# Reading substitutions in a nanobody against a NIPSNAP protein

The target is a NIPSNAP domain-containing protein from Bacteroidota.

Target sequence: MAFHNKETSIESPIHQLRIYQVPKENRMVFHERFRDHAHRIMKKYGFNIVSIWESNFNNKVEFVYLLEWKDKKTMENAWKNFMADQEWKDIKKESSKIHGTFVENIEDRTLMLTDYSPQKKLLKE

Starting nanobody, numbered sequentially along the chain: QVQLVESGGGLVQPGRSLRLSCAASGYTVGLNYMAWYRQAPGKQRELVASIDNNGDTNYADSVKGRFTISRDNGKNTVYLQMNSLKPEDTAVYYCNVNYDDYWGQGTQVTVSS

Predicted structure:
């Protein structure tokens, strides 16, 4: 099977899949924090969210979202700046005081498009 | 629950080597973005090396060719092999997962004659 990841990735975006395992008791407050705060602040730092999903796996709620990035350096800089944002840090600190630990596990996967993917860019320009 | 524990720092002479270790619990190192940062006195914390779920690595220009990030999935541990150490590598080194703004105590590396 041919794999063109070097040649196509020069102009192809990369994608980042985030999977959070969320205790059931924290499901609503986790979604509220993401919907009302994280999403807005992420946009300030150039995050490009393709879609946000929820599923159930092994008796846990899974919160899943996919990001599209121009390149890896852009992704890394955006995350660094987002995680250093004072409003976001304050929101996380306050949430933790009220509800404890929100998330039991996180997976963070950088994904590279294959040359046979039906779409080469998931977000419209 | 989630803990990252750095070790392997020390005092060494220029030109020598050290290997730093980051033992992770609560994260599977092979399924996450793992990184080493460092912070010298009076300076901002800076990215040194990273490795993603695909095994793709990045390095700060100042350490390319001298430092190597790697992992051992069986031990759920990330490493930083630091060769040809220079005085400017002196810093506290921190392991990090998924760009998180959580920082442990780190491990001190001091390079001096």
């Amino acid at each position: 099977m041919a794999f063109h990841n070097k040649e196509t990735s020069i102009e192809s975006p990369i994608h980042q899949l985030r999977i959070y395992q969320v205790p059931k008791e924290n499901r609503m407050v986790f979604h509220e924090r993401f919907r009302d705060h994280a999403h807005r602040i992420m946009k300030k730092y150039g995050f490009n969210i393709v879609s946000i999903w929820e599923s159930n796996f092994n008796n846990k709620v899974e919160f899943v979202y996919l990001l599209e990035w121009k390149d890896k350096k852009t992704m890394e800089n955006a995350w660094k700046n987002f995680m250093a944002d004072q409003e976001w840090k304050d929101i996380k600190k306050e949430s933790s005081k009220i509800h404890g630990t929100f998330v039991e596990n996180i997976e963070d996967r950088t994904l590279m498009l294959t040359d046979y993917s039906p779409q080469k860019k998931l977000l419209k320009e | 629950q989630v803990q990252l524990v750095e070790s392997g720092g020390g005092l060494v002479q220029p030109g020598r080597s050290l290997r730093l270790s980051c033992a992770a619990s609560g994260y599977t190192v092979g399924l996450n973005y793992m990184a080493w940062y460092r912070q010298a006195p009076g300076k901002q914390r800076e990215l040194v090396a990273s490795i993603d779920n695909n095994g793709d690595t990045n390095y700060a220009d100042s350490v390319k060719g001298r430092f190597t990030i790697s992992r051992d999935n069986g031990k759920n541990t990330v490493y930083l092999q630091m060769n040809s150490l220079k005085p400017e590598d002196t810093a506290v080194y921190y392991c990090n997962v998924n760009y998180d703004d959580y920082w442990g105590q780190g491990t001190q590396v001091t390079v001096s004659s």

Every structure and binding effect here is predicted by computer rather than measured.

## 1. Gly26Leu

Suppose we need a binder at least as good as the starting one. Does the Gly26Leu design clear that bar? Yes, it is predicted to match it. At this CDR1 position, glycine and leucine both merely graze target Glu104 and Asn105, so the added side chain finds little to grip. Elsewhere, binder Tyr33 loses contact with target Glu76. The parent sequence keeps glycine.

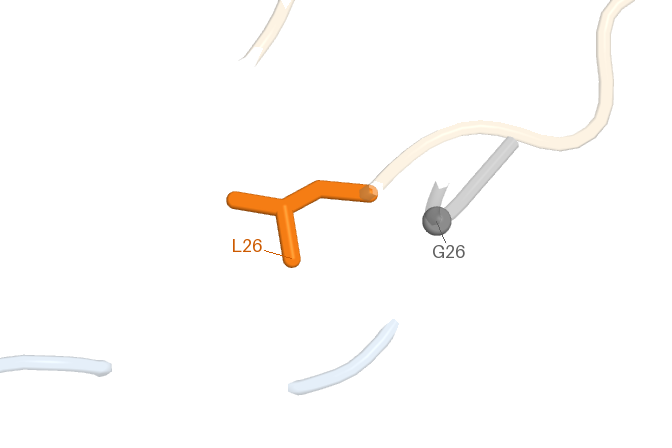
Gly26Leu, with the old residue gray and the new orange; target residues, blue in close-ups, are too distant to appear. The close-ups each come from a single predicted structure, whose polar contacts are dashed; a bond that most other predictions lack is treated as absent in the text.

## 2. Asp100Glu

Is the Asp100Glu design a weaker or stronger partner? Apparently neither, by prediction. In CDR3, aspartate only brushes target Met83 and Lys92, while the longer glutamate reaches a salt bridge with target Arg18. Binder Tyr33 loses its hydrogen bond to target Glu76, perhaps offsetting that gain. Aspartate stays.

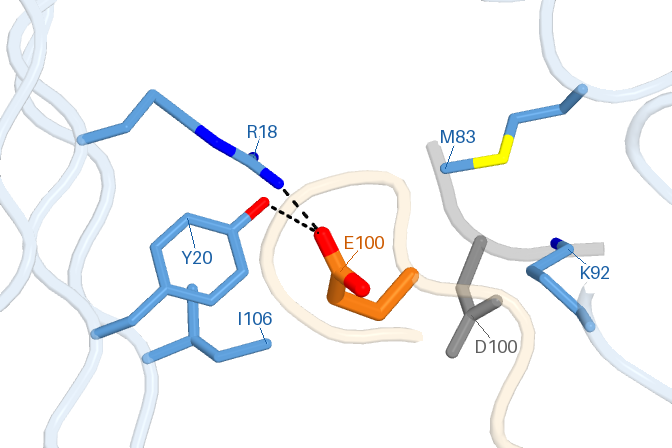
Asp100Glu near target Arg18, Met83 and Lys92.

## 3. Tyr33Arg

Would you expect Tyr33Arg to improve or spoil binding? It is predicted to improve it. The CDR1 tyrosine lies against Glu76, on a target helix, and hydrogen-bonds to it. Arginine makes a salt bridge instead, which plausibly suits this acidic spot better.

Binder Tyr27 and Asn98 also gain hydrogen bonds to the target's Ile106 backbone, and binder Asp101 pairs with target Lys92, though binder Asn32 releases the target's Asp108 backbone. This becomes the parent sequence.

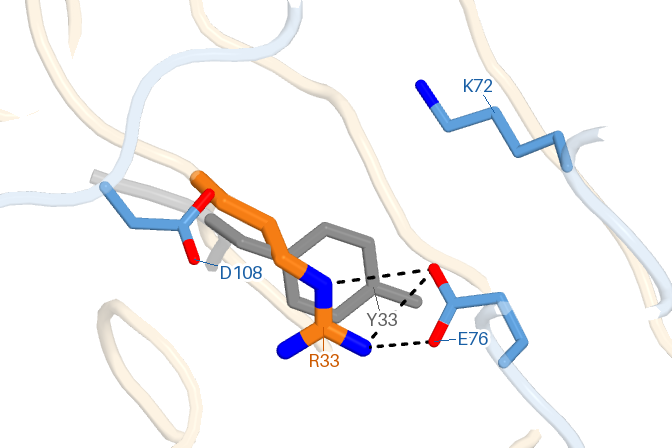
Tyr33Arg with target Lys72, Glu76 and Asp108.

## 4. Leu31Arg, Asn98Thr and Asp100Ser

Do Leu31Arg, Asn98Thr and Asp100Ser together strengthen binding? Yes, predicted binding strengthens. In CDR1, Leu31 has no lasting contact, and its replacement sits near the like charge of target Arg109. In CDR3, Thr98 keeps a backbone hydrogen bond to target Arg18 but gives up asparagine's contacts with target Ile106, Glu107 and Asp108. Position 100 remains peripheral.

The benefit may be indirect: binder Val2 now rests against target Asn105, and binder Asn32 engages target Glu107 and the Asp108 backbone. No single substitution can take the credit, and all three carry forward.

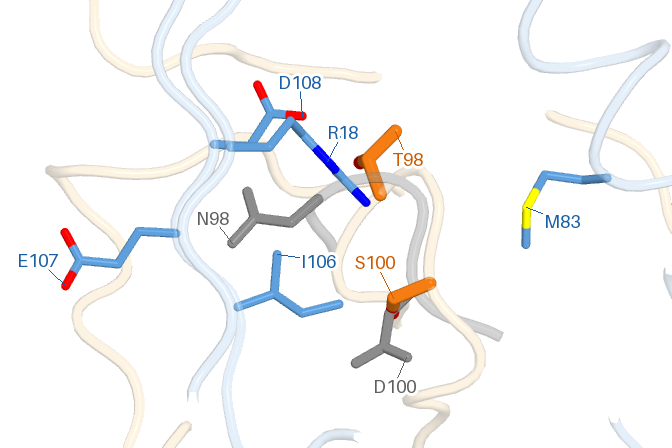
Asn98Thr and Asp100Ser near target Arg18, Ile106 and Asp108.

## 5. Arg31Leu, Asn54Glu and Ser100Asn

How would you classify Arg31Leu, Asn54Glu and Ser100Asn together: enhancing, neutral or detrimental? Severely detrimental to predicted affinity. The nanobody shifts, moving position 31 from target Arg109 to Arg18 and Trp79. In CDR2, position 54 trades a hydrogen bond to the target's Thr110 backbone for a salt bridge with the target's own Arg33. Binder Asn100 only skims target Asp108.

Contacts with target Asn105 and Arg109 disappear, suggesting that the grip along that strand suffers, though we cannot single out a culprit. The parent sequence stands.

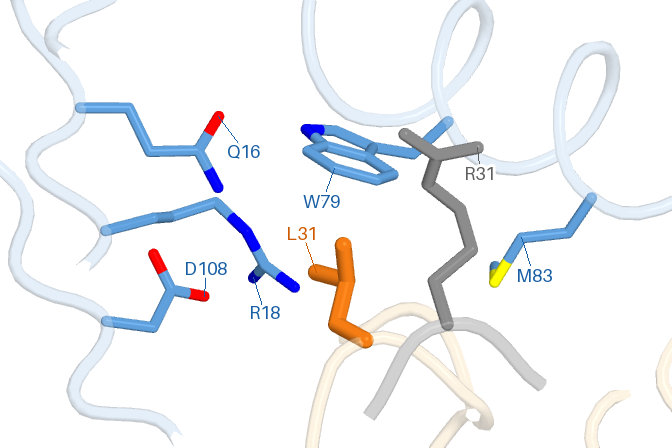
Arg31Leu near target Arg18 and Trp79, with the old binder laid onto the new pose.

## 6. Gly26Gln

Is Gly26Gln at least as good as the parent sequence? Yes, and it is predicted to surpass it. Glycine's backbone hydrogen-bonds to target Asn105, whereas glutamine has no consistent partner, so local contacts do not explain the gain. The loop may settle better: binder Arg31 gains packing with target Glu107 and a backbone-to-backbone bond with Asp108, while binder Asn32 bonds to the target's Ile106 backbone. Glutamine is kept.

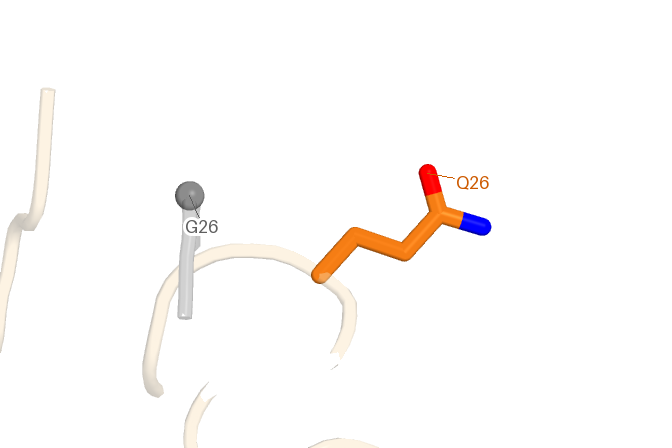
Gly26Gln, with the old binder laid onto the new pose and no target residue close enough to draw.

## 7. Tyr99Leu

Does Tyr99Leu make a weaker or stronger partner? A far weaker one, the prediction says. Both CDR3 residues touch target Trp79 and hydrogen-bond through their backbone to target Arg18, so the partners are unchanged. Possibly a flat aromatic ring fits beside tryptophan better than a branched chain does. Tyrosine stays.

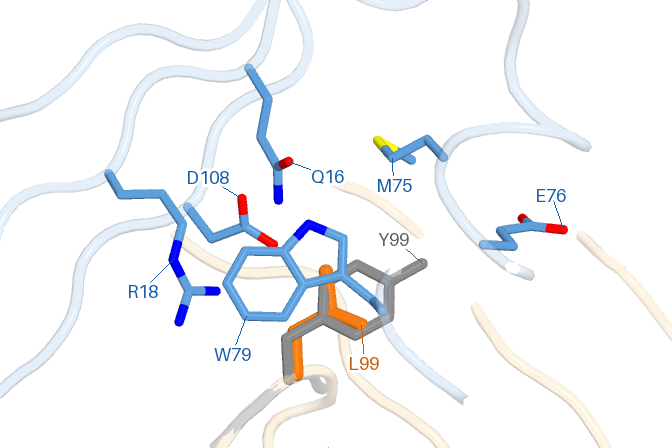
Tyr99Leu with target Arg18, Met75 and Trp79.

## 8. Asn32Met, Thr98Tyr and Asp101Tyr

Do Asn32Met, Thr98Tyr and Asp101Tyr tend to improve or spoil binding? Together they spoil it, as modelled. In CDR1, Met32 leans on target Glu107, but its side chain cannot replace asparagine's hydrogen bonds to the Ile106 and Asp108 backbone. Position 98, previously marginal, now meets target Met75, Trp79 and Asp108. Position 101 swaps its salt bridge with target Lys92 for packing against Met83, Val103 and Ile106.

The pose shifts, and binder Arg31 loses its hold on target Glu107 and Asp108. The added packing seemingly fails to repay the lost polar contacts. None of the three is retained.

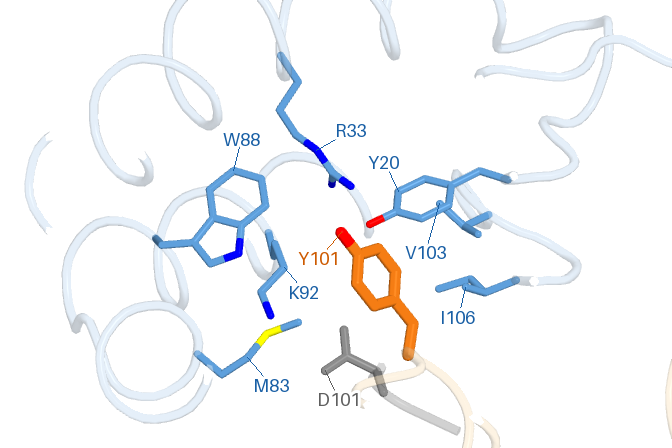
Asp101Tyr among target Met83, Lys92, Val103 and Ile106.

## 9. Ser100Met

Does Ser100Met strengthen binding? No, computed binding gets much weaker. Serine hardly reaches target Met83 and Ile106, while methionine presses against Ile106, and binder Asn58 even gains a hydrogen bond to target Glu76. These contacts leave the drop unexplained. Since glutamate is tolerated in an earlier design, length alone seems an unlikely cause. Serine remains.

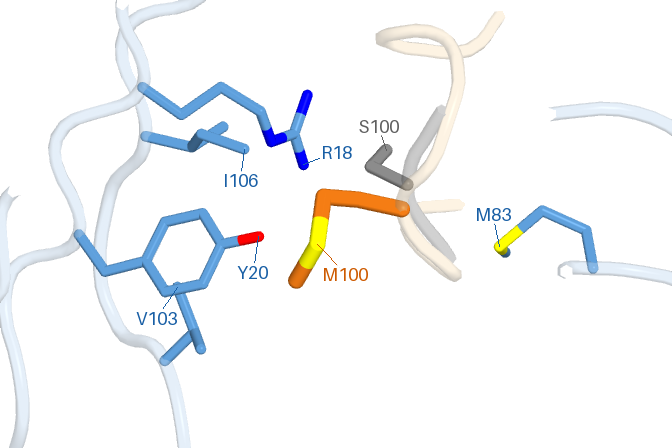
Ser100Met near target Arg18, Met83 and Ile106.

## 10. Tyr27Leu

Is Tyr27Leu enhancing, neutral or detrimental? Enhancing, for predicted affinity. This CDR1 tyrosine holds no stable contact, while leucine lightly meets target Asn105 and Ile106. Its neighbor Gln26 gains a backbone hydrogen bond to target Asn105, so the smaller side chain may let the loop lie more comfortably along the strand. Leucine joins the parent sequence.

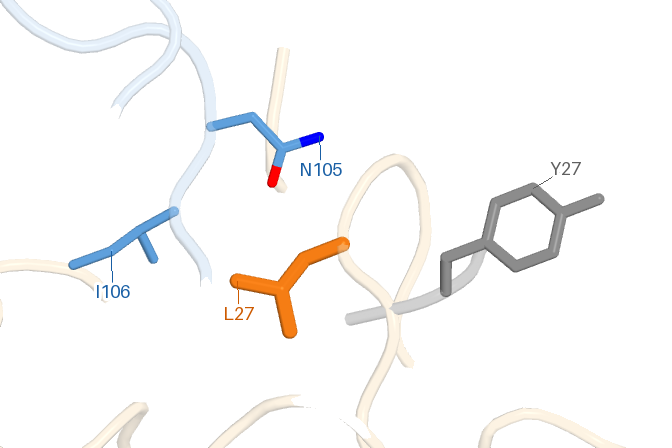
Tyr27Leu beside target Asn105 and Ile106, with the old binder laid onto the new pose.

## 11. Leu27Met, Arg33Asn and Tyr99Asn

Does a design with Leu27Met, Arg33Asn and Tyr99Asn measure up to the parent sequence? No, it is predicted to fall short. Binder Arg33 by now makes a salt bridge with target Asp108 and a hydrogen bond to Thr110, whereas the shorter asparagine scarcely reaches Asp108. Position 27 stays marginal. Binder Asn99 keeps tyrosine's partners and adds a hydrogen bond to target Asp108.

Losing arginine's reach or tyrosine's ring could each contribute. All three substitutions are dropped.

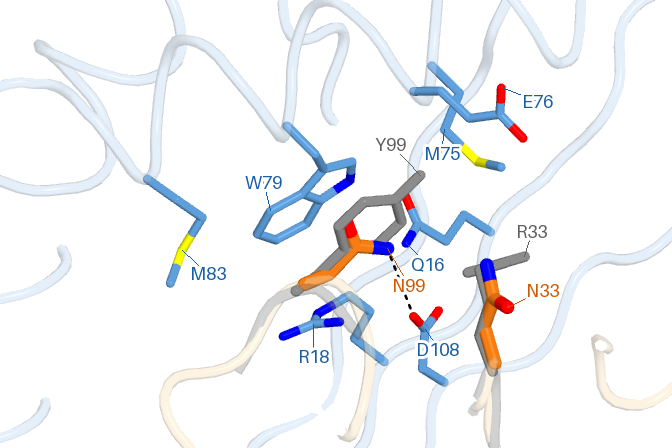
Tyr99Asn and Arg33Asn with target Arg18, Trp79 and Asp108.

## 12. Arg31Leu

Is the design with Arg31Leu alone a weaker or stronger partner? Neither, it appears from the prediction. Leucine forfeits arginine's salt bridge with target Glu107, but nestles against Glu107 and Arg109 and preserves the backbone bond with Asp108. Backbone pairing and packing probably count for more than charge here. The parent sequence keeps arginine.

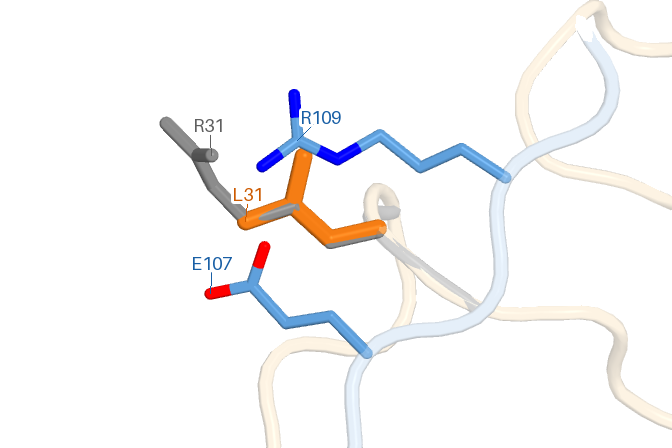
Arg31Leu beside target Glu107 and Arg109.

## 13. Asp101Pro

Can you tell whether Asp101Pro improves or spoils binding? It is expected to spoil it. Proline touches target Ile106 but cannot keep aspartate's salt bridge with target Lys92. Binder Gln26 and Arg31 also let go of target Asn105 and Glu107, although contacts form farther along the strand. The lost charge pair may be responsible, as may proline's rigid backbone. Aspartate is retained.

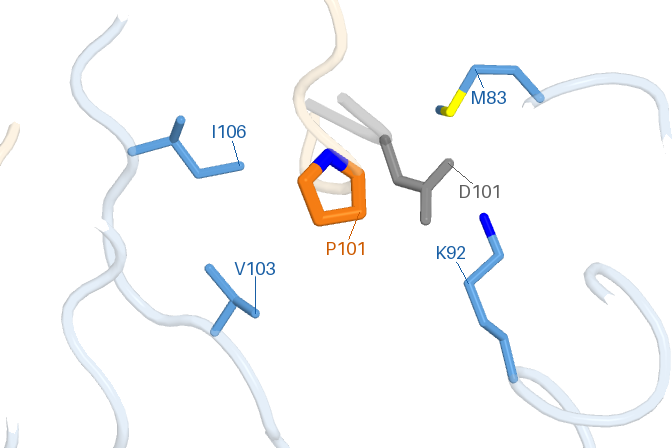
Asp101Pro with target Met83, Lys92 and Ile106.

## 14. Tyr99Phe

Does Tyr99Phe strengthen binding? No, modelled binding stays about the same. Phenylalanine keeps the contacts with target Arg18 and Trp79 and adds packing against Met75 and Glu76, while binder Arg33 loses its salt bridge with target Asp108. Set beside the leucine result, this suggests that the ring matters and the hydroxyl is dispensable. The parent sequence is unchanged.

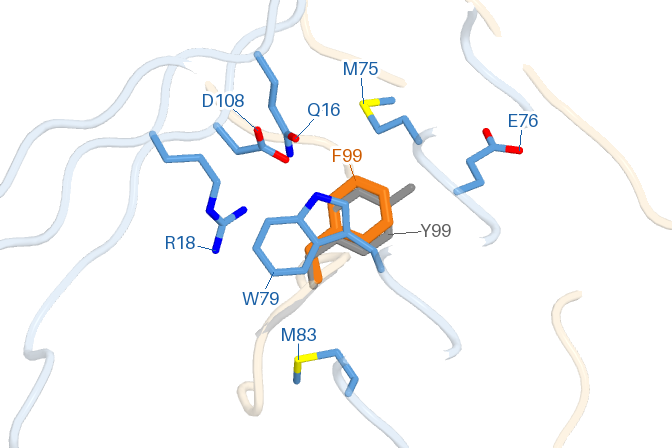
Tyr99Phe near target Met75, Glu76 and Trp79.

## 15. Thr98Ile

Would you call Thr98Ile enhancing, neutral or detrimental? Neutral, for computed affinity. Both residues make only glancing contact with target Arg18 and Asp108, so exchanging one branched side chain for another probably changes little. Threonine stays.

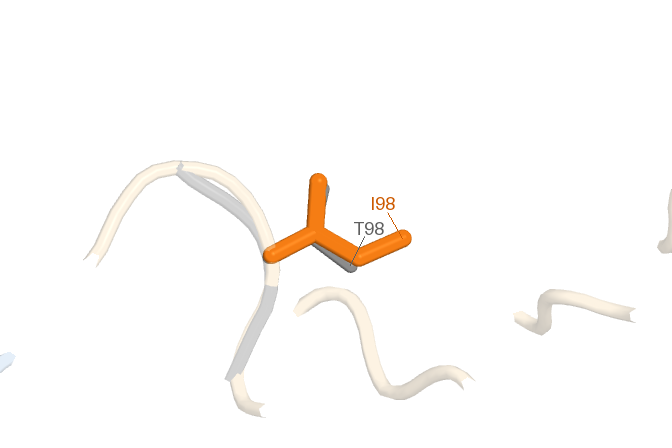
Thr98Ile, with no target residue near enough to show.

## 16. Val97Trp

With the parent sequence as our bar, does Val97Trp clear it? No, it is predicted to fall far short. This CDR3 valine has no persistent target contact. Tryptophan adds a hydrogen bond to the target's Ile106 backbone, but binder Gln26 and Arg31 lose contacts with target Asn105, Glu107 and Asp108. Its bulk may push CDR1 away from the strand. Valine remains.

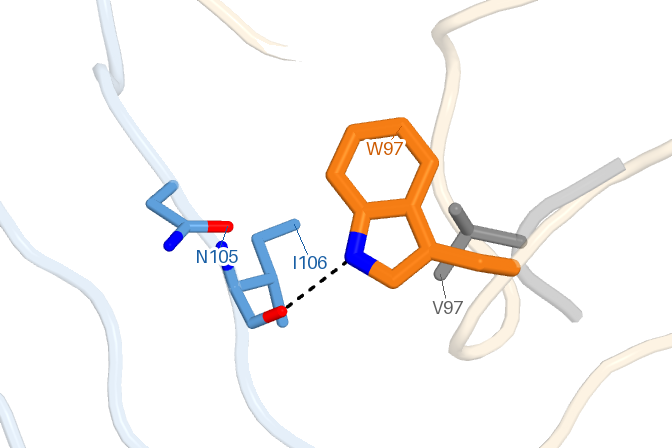
Val97Trp beside target Asn105 and Ile106.

## 17. Arg33His

Is the Arg33His design a weaker or stronger partner? Neither, as computed. Histidine keeps the hydrogen bond to target Thr110 and replaces the salt bridge to Asp108 with packing. Binder Asp52 gains a salt bridge with target Lys72, which may compensate. Arginine stays.

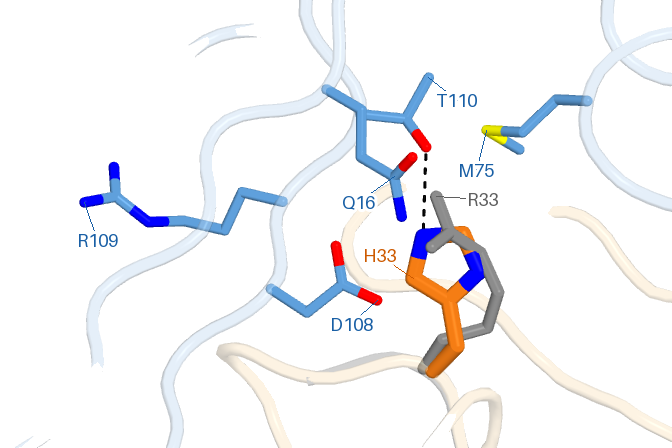
Arg33His with target Asp108, Arg109 and Thr110.

## What does this target want from a binder?

The best design overall is design 10, carrying Gly26Gln, Tyr27Leu, Leu31Arg, Tyr33Arg, Asn98Thr and Asp100Ser. It is predicted to bind far better than the starting nanobody, with a confidently modelled interface.

Final sequence: QVQLVESGGGLVQPGRSLRLSCAASQLTVGRNRMAWYRQAPGKQRELVASIDNNGDTNYADSVKGRFTISRDNGKNTVYLQMNSLKPEDTAVYYCNVTYSDYWGQGTQVTVSS

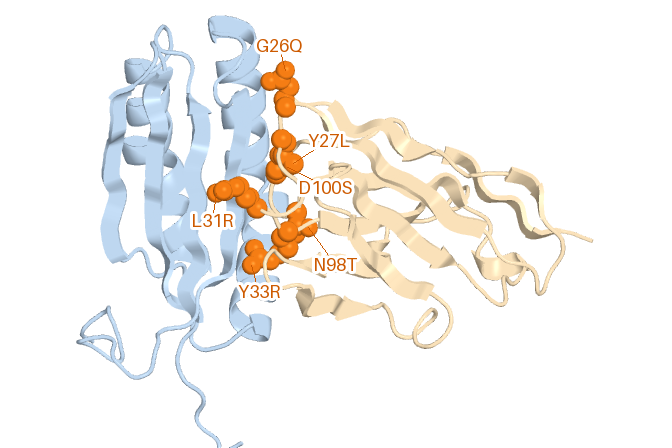
The final complex, with the target pale blue, the binder pale orange and the changed side chains as orange spheres.

The predictions favor hydrogen bonding along the target strand from Asn105 to Thr110, supplied by the binder's backbone at positions 26 and 31 and its asparagines at 32, 53 and 54. Glutamine at 26 and leucine at 27 seem to help indirectly. Position 31 accepts arginine or leucine, and position 33 arginine or histidine.

In CDR3, they favor an aromatic ring at 99 against target Trp79 and aspartate at 101 facing target Lys92, with threonine or isoleucine at 98 and a polar residue such as serine at 100. They disfavor tryptophan at 97, leucine at 99, methionine at 100 and proline at 101, as well as combinations that gain new contacts while shifting the nanobody from its place along the strand.